The site on the hydrogenase maturation factor HypA poses a mixed chemical problem. A binder must satisfy the backbone hydrogen-bonding groups along a strand edge, cover hydrophobic side chains on the neighboring helices and loops, and accommodate the charges scattered among them.

Target sequence: MHELSIVENIVKVVCDKLEEVGADSRVSNVRLKVGKMSTAVPDCLQFYFEFLKKDTPLESASLDIVEVPVRGRCKQCGKEFEIGEPVFLCPSCSSFNIEITAGRELLVESIDVEE

The starting design is a 74-residue minibinder that meets this surface with a strand, a loop and two helices.

Starting binder: QVVIRFEGGAAIWGAAPELSEEEQREQFLQWALAERLAEEAYRRNPDASPVERLRFYLEARAEAREYVERLRAQ

In silico complex, binder last:
Amino acid sequence: MHELSIVENIVKVVCDKLEEVGADSRVSNVRLKVGKMSTAVPDCLQFYFEFLKKDTPLESASLDIVEVPVRGRCKQCGKEFEIGEPVFLCPSCSSFNIEITAGRELLVESIDVEE
Amino acid sequence: QVVIRFEGGAAIWGAAPELSEEEQREQFLQWALAERLAEEAYRRNPDASPVERLRFYLEARAEAREYVERLRAQ
């Protein structure tokens, strides 16, 4: 399951970070940045997070998800735009030469730890 | 509370910034096909519940992934 694997890795990344900084504290919040091109569904991520956080430092934590829209930049004219229709087409000059500049993110941005 | 920031974010998947051009095209195609297939299912089922719409999306995503994997195997 796509979201299950993602949440497994969230828990691992957070726990690894706590060990790295020597924190023996509970996590109250995890901030996750999810690009739309990941095709990860926020509701599915939340569902698996509630299950997988049990018996970890994250047991009482919330998962705060920020979705990132797909954006591109035209390499021909430099126009930057949101890609709503899944087509490589510059709305300004009609070039097909588009670079994806946002929407592939899948990362933990930060966590809140109790003092 | 204390906020711990991951410098540059901690990638969950091996979402390295150095995806090859081919990998980037495959990711885009998978996303694009999933969105299109889901939109078609929503059109055919305008009265679908939120749970049914979620199911349609998950099916569309699975189909899109299988399609891209088959293209790569060729």
């Amino acid at each position: 399951m796509h979201e299950l694997s993602i949440v497994e890795n969230i828990v691992k990344v957070v726990c690894d970070k706590l060990e790295e900084v020597g924190a023996d504290s509970r996590v109250s919040n995890v901030r996750l940045k999810v690009g739309k091109m990941s095709t990860a569904v926020p509701d599915c991520l939340q569902f698996y997070f509630e299950f997988l956080k049990k018996d970890t430092p994250l047991e009482s934590a919330s998962l705060d998800i920020v979705e990132v829209p797909v954006r591109g930049r035209c390499k021909q004219c430099g126009k930057e735009f949101e890609i709503g229709e899944p087509v490589f087409l510059c709305p300004s000059c009609s070039s097909f030469n588009i670079e994806i500049t946002a929407g592939r993110e899948l990362l933990v941005e930060s966590i809140d730890v109790e003092e | 509370q204390v906020v711990i920031r991951f410098e540059g974010g901690a990638a969950i998947w091996g979402a390295a910034p150095e995806l090859s051009e081919e990998e980037q095209r495959e990711q885009f195609l998978q996303w694009a096909l999933a969105e299109r297939l889901a939109e078609e299912a929503y059109r055919r089922n305008p009265d679908a519940s939120p749970v049914e719409r979620l199911r349609f999306y998950l099916e569309a995503r699975a189909e899109a992934r299988e399609y891209v994997e088959r293209l790569r195997a060729q």

All structures and binding changes here come from computation, not from experiment. Each mutant is built on the current lead, the best design so far, and compared with it. Mutations always refer to the binder.

## Mutant 1: A10→G, W13→Q

In the binder's loop, A10 makes a backbone hydrogen bond to target V108, and W13 covers target H2, I6 and L106. What happens when both become smaller?

Prediction: The pair stabilizes the complex, and this mutant becomes the current lead. G10 keeps the backbone bond, while Q13 only grazes target N9. The contacts do not explain the gain, though glycine's flexibility may let the loop settle more comfortably.

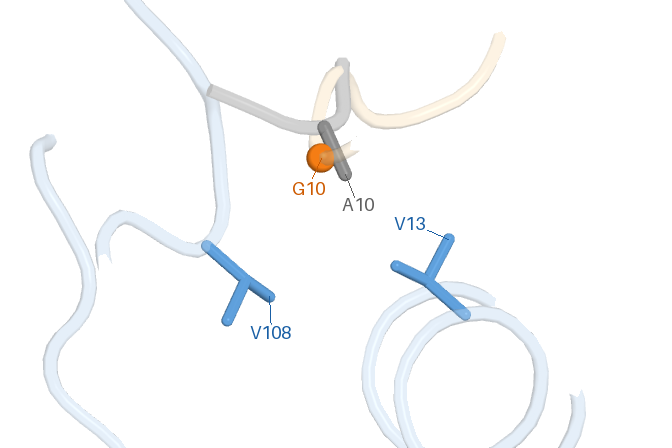
A10→G near target V13 and V108, with the old side chain in gray, the new in orange and target residues in blue. Each close-up shows one of several predicted models, with close polar atoms joined by dashes; the discussion ignores those that don't recur across predictions.

## Mutant 2: V3→A, I12→L, R61→Y

Strand residue V3 skims target S110 through D112, and I12 rests on target N9, I10 and L106. From the second helix, R61 forms a salt bridge with target E3 and hydrogen-bonds to the target's T39 backbone. How do these substitutions fare?

Prediction: Affinity falls sharply. A3 remains peripheral and L12 adds contacts, but Y61 merely leans on target T39, with both polar bonds gone. Losing arginine's positive charge is a plausible cause.

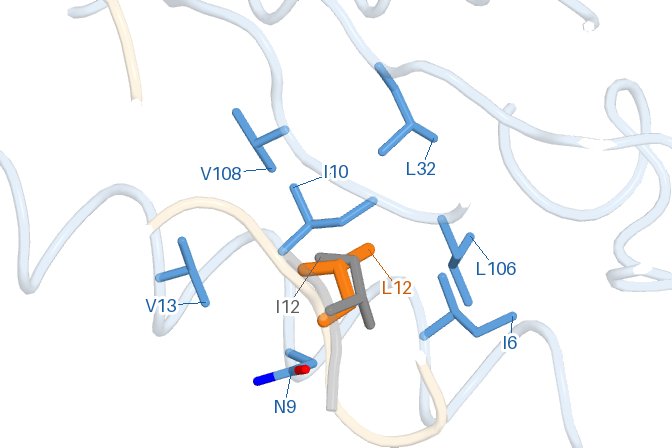
I12→L among target I10, V13 and L106.

## Mutant 3: F28→I, A32→V

On the first helix, F28 sits against target M37, F88 and I100, and A32 meets target P86. Do branched side chains suit this patch?

Prediction: They destabilize the complex. Both new residues keep the same partners, so the contacts give no clear reason. Perhaps a flat ring fits better, or branching close to the backbone strains the helix.

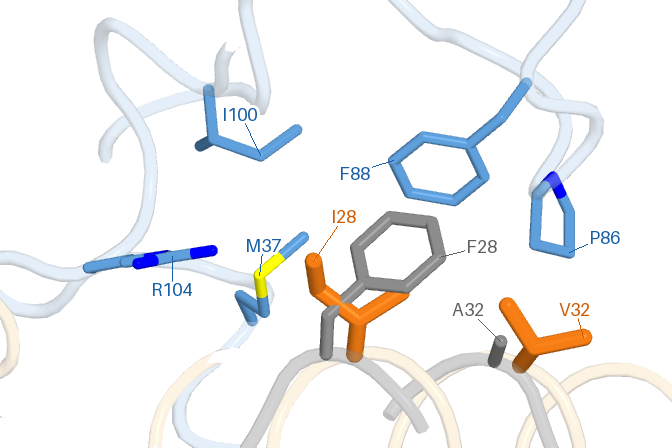
F28→I and A32→V beside target M37, P86, F88 and I100.

## Mutant 4: I12→L, Q13→Y

I12 lies on target N9, I10 and L106, and Q13 is just within reach of target N9. What do a leucine and an aromatic ring bring?

Prediction: Affinity hardly moves, and the current lead stays. L12 extends to target V13 and L107, while Y13 only brushes the surface. Touching more residues need not mean a better fit.

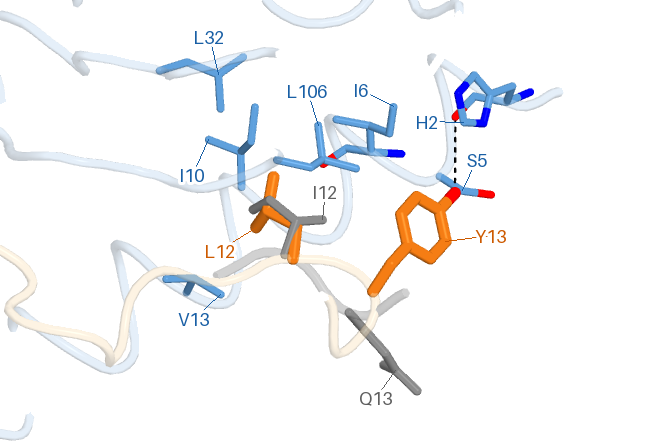
I12→L and Q13→Y near target S5, I10, V13 and L106.

## Mutant 5: I12→T, Y57→M

Besides its side-chain contacts, I12 makes a backbone bond to target L106. Y57, on the second helix, covers target V41. Can threonine and methionine do these jobs?

Prediction: The complex is greatly destabilized. The modelled arrangement is too uncertain to read contacts from. A hydroxyl in hydrophobic surroundings, the loss of the ring, or both could be responsible.

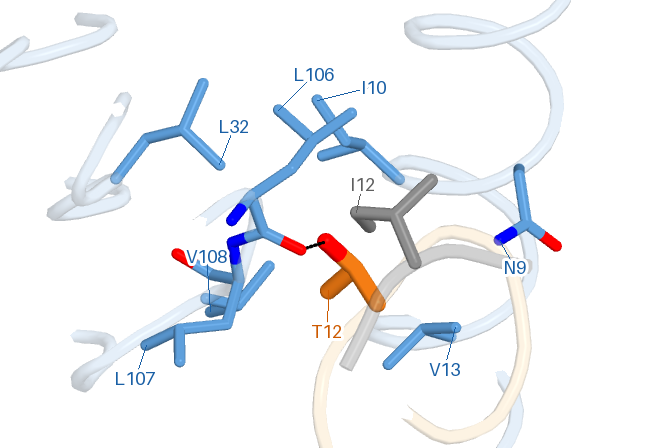
I12→T with target I10, V13 and L106.

## Mutant 6: I4→L, I12→L

Strand residue I4 contacts target K17, I111 and V113, while I12 contacts target N9, I10 and L106. Does moving the branch point of each side chain matter?

Prediction: Stability is essentially unchanged, so neither mutation is kept. L4 loses target K17, L12 gains target V13, and both backbone bonds survive. These positions seem to accept either isomer, although opposing effects could cancel.

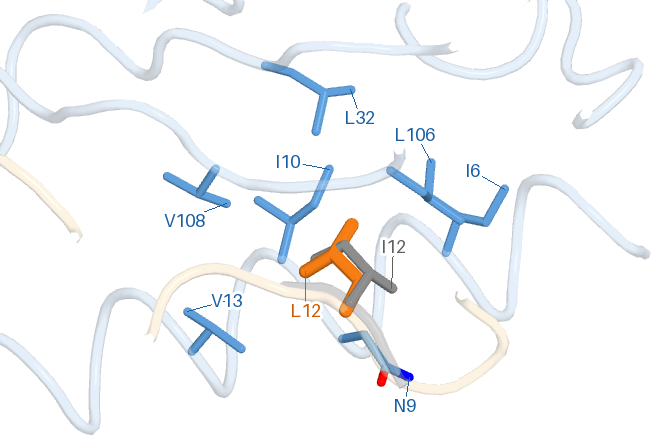
I12→L amid target N9, I10, V13 and L106.

## Mutant 7: Q1→A, R65→Q

Q1 hydrogen-bonds to target S28, and R65, on the second helix, lightly contacts target H2. What follows from trimming one and neutralizing the other?

Prediction: Affinity holds level, leaving the current lead in place. A1 gives up the hydrogen bond, and Q65 just reaches target T39. An exposed bond at the chain's end may be worth little because water can replace it.

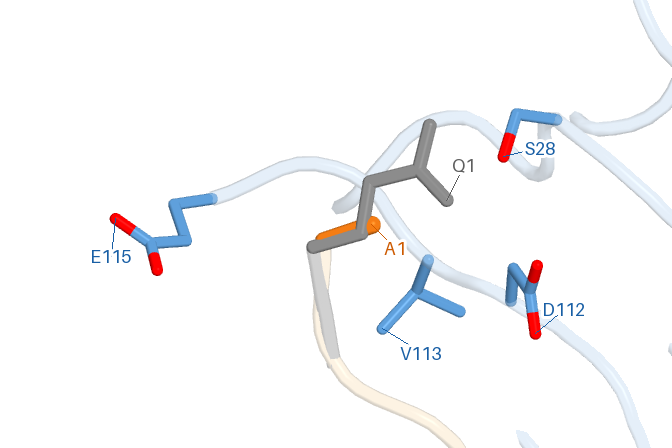
Q1→A near target S28, D112, V113 and E115.

## Mutant 8: V3→R, I12→L, R65→E

V3 makes glancing contact with target S110 through D112, I12 sits on target N9, I10 and L106, and R65 grazes target H2. How does the complex respond to rearranged charges alongside the leucine?

Prediction: Affinity rises, and all three mutations enter the current lead. R3 lies along target S110 and forms a salt bridge with target D112, E65 hydrogen-bonds to target H2, and L12 reaches target V13. Since mutants 4 and 6 carry L12 without benefit, the new polar pairs are the likelier source, though neither is tested alone.

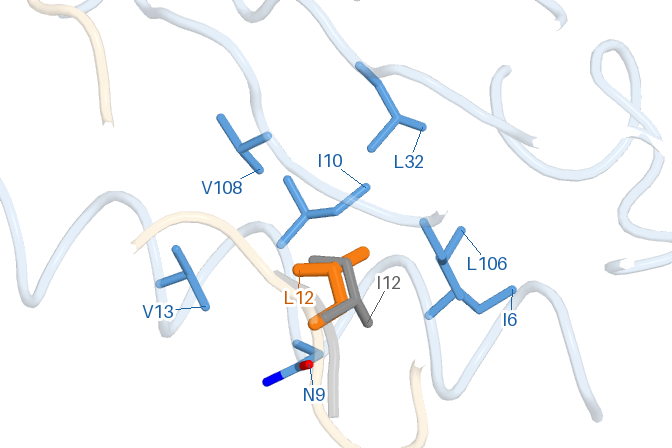
I12→L surrounded by target I6, I10, V13 and L106.

## Mutant 9: A11→R, Q13→F, E35→P

A11 skims target V13, L106 and L107, and Q13 now has a hydrogen bond to target N9 involving the backbone. E35, in the first helix, is at the fringe of target P86. What does this trio do?

Prediction: It strongly destabilizes the complex. R11 gains nothing, F13 spreads over target M1, I6, N9 and L106 without the hydrogen bond, and P35 has no lasting contact. Proline is the natural suspect, since it lacks the backbone NH that a helix relies on.

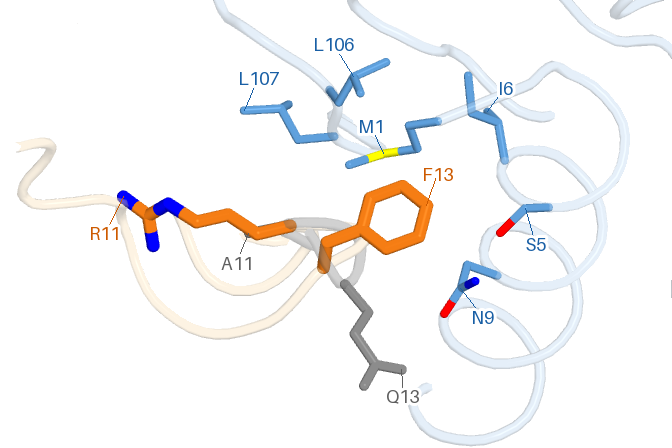
Q13→F and A11→R near target I6, N9, L106 and L107.

## Mutant 10: V2→L, Y57→L

V2 pairs its backbone with target V113 and also touches target E115, while Y57 rests on target V41. Can leucine serve at both?

Prediction: Affinity falls. Both leucines keep those partners, but binder W31 loses target T39 and binder L54 loses target V41. The tyrosine ring may help organize the neighboring packing, although L2 could contribute to the loss.

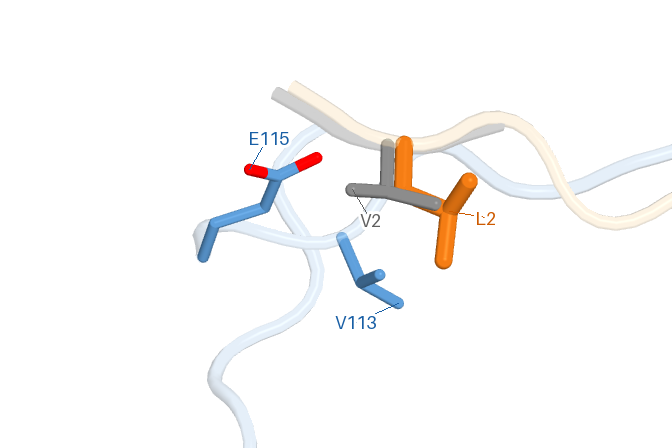
V2→L beside target V113 and E115.

## Mutant 11: R5→Y, L54→I

On the strand, R5 is loosely near target K17, E109 and S110. On the second helix, L54 contacts target V41. What comes of tyrosine and isoleucine here?

Prediction: The complex is stabilized, making this the current lead. Y5 settles on target S110, and I54 meets target V41 and D43. Binder F28 and Y57 also pick up target I83 and T39, respectively, while a few other contacts lapse. Tyrosine's affinity for strand geometry or a better-seated helix could explain the gain.

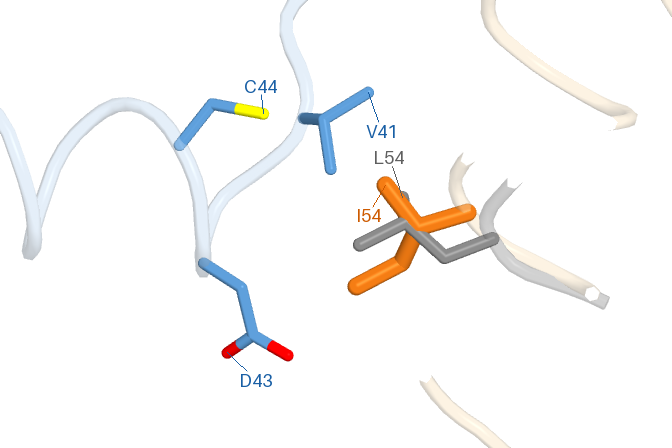
L54→I next to target V41, D43 and C44.

## Mutant 12: F6→Y, L12→R

F6 nestles among target V13, V14, K17, V108, S110 and I111, with a backbone bond to target E109. L12 lies on target N9, I10, V13 and L106. Is there room for polar groups?

Prediction: The mutations destabilize the complex. The binder shifts, so that Y6 takes over the backbone bond to target L106 and R12 finds no steady partner. Burying a charge or a hydroxyl in the original arrangement is probably costly.

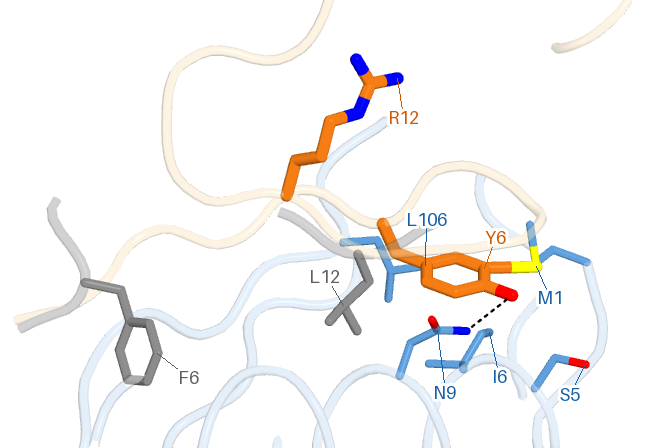
F6→Y and L12→R, with the old binder overlaid on the new pose, near target M1, I6, N9 and L106.

## Mutant 13: G10→I, Q24→D, Y57→S

G10 bonds through its backbone to target V108, Q24 on the first helix lies against target R104, and Y57 covers target T39 and V41. What results from redistributing bulk and adding an acid?

Prediction: Affinity drops steeply. I10 contacts target V13 and K17, and D24 forms a salt bridge with target R104. However, binder F6 loses target V13 and V14, binder I4 loses target K17, and S57 no longer reaches target T39. Isoleucine may crowd out its neighbors, while serine likely covers too little.

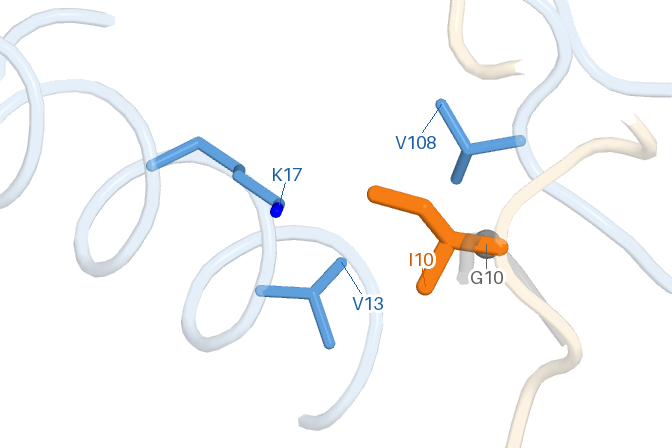
G10→I with target V13, K17 and V108.

## Mutant 14: I4→R, F28→H, E65→A

I4 contacts target K17, I111 and V113. F28 spans target M37, I83, P86 through F88 and I100, and E65 hydrogen-bonds to target H2. How does exchanging polar and nonpolar character play out?

Prediction: The complex loses a great deal of stability. The strand appears to slip by one residue, with R4 turning to target D112 and binder Y5 taking the backbone bond to target I111. H28 retains only target F88, and A65 loses its partner. Any of these disruptions could contribute.

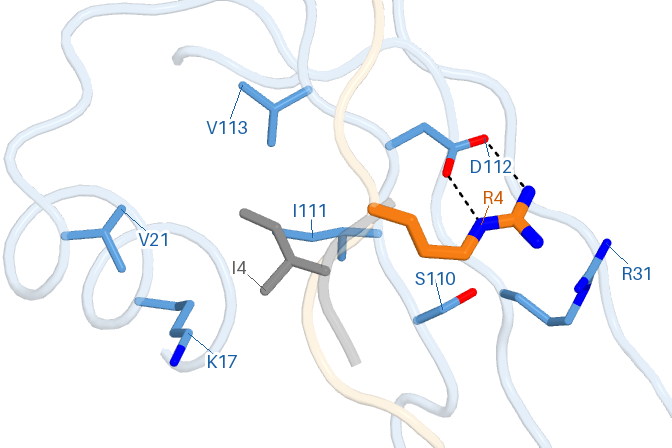
I4→R near target K17, S110, I111 and D112.

## Mutant 15: Q27→F, A32→L, L58→W

On the binder's helices, Q27 meets target M37 and R104, A32 meets target P86, and L58 meets target C44. What do larger hydrophobic side chains achieve?

Prediction: Affinity falls a long way. F27 loses both partners, L32 adds target E85, and W58 trades target C44 for target M1. Binder F28, W31 and Y57 each shed a contact, suggesting that the bulk unseats the helices.

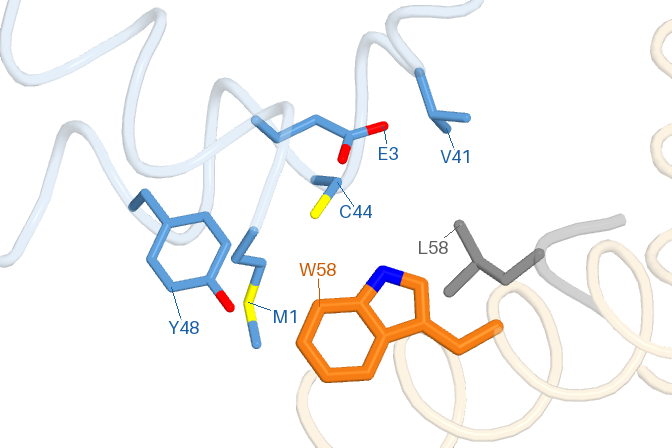
L58→W near target M1, V41 and C44.

## Mutant 16: V2→R, A11→N

V2 makes a backbone bond to target V113 and touches target E115, while A11 grazes target L106 and L107. How do polar side chains behave here?

Prediction: Stability stays about the same, and neither mutation is retained. R2 keeps the same contacts without forming a salt bridge, and N11 remains marginal. Both side chains are probably exposed enough to stay hydrated.

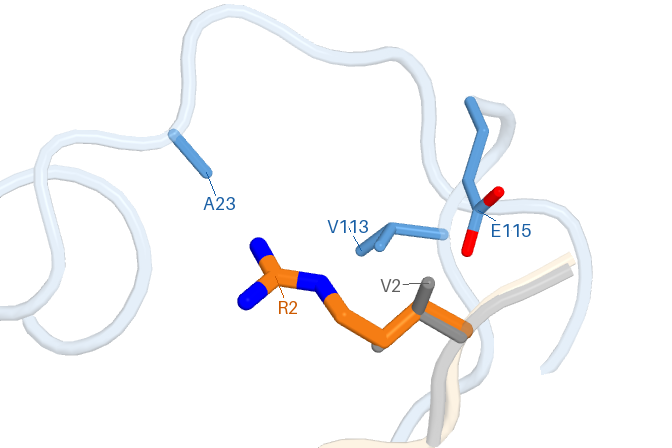
V2→R beside target V113 and E115.

## What the target wants

The best design overall is mutant 11, carrying V3→R, R5→Y, A10→G, I12→L, W13→Q, L54→I and R65→E. Its predicted affinity is far above that of the start, and its interface is modelled with confidence.

Final binder: QVRIYFEGGGALQGAAPELSEEEQREQFLQWALAERLAEEAYRRNPDASPVERIRFYLEARAEAEEYVERLRAQ

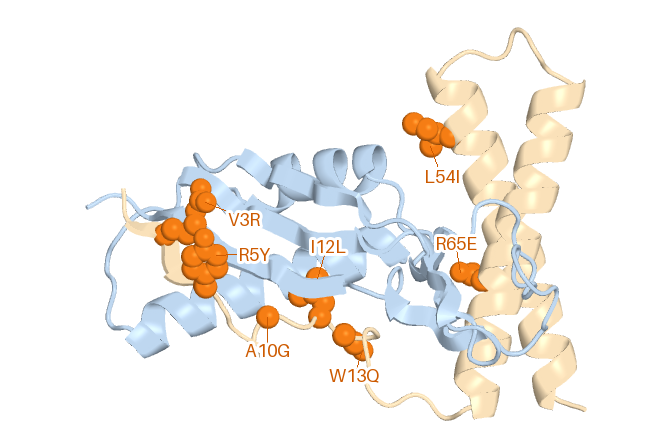
The final complex, with the target in pale blue, the binder in pale orange and side chains that differ from the start as orange spheres.

The predictions favor backbone pairing from binder positions 2, 4, 6, 10 and 12 to the target's strand edge between L106 and V113. Along it, they favor isoleucine or leucine at binder positions 4 and 12, phenylalanine at 6 and a small residue at 10. Positions 1, 2 and 11 appear more forgiving.

On the binder's helices, the favored design keeps aromatic F28 and W31 on the patch around target M37 and P86, and Y57 and I54 against target V41. Around these, binder R61 pairs with target E3, R3 with target D112, and E65 with target H2.

Because every mutant combines mutations, individual roles remain inferences. With that caution, the predictions argue against polar or charged groups at the binder's hydrophobic anchors, replacing Y57 or R61, proline within the first helix, and extra bulk where the helices already meet the target.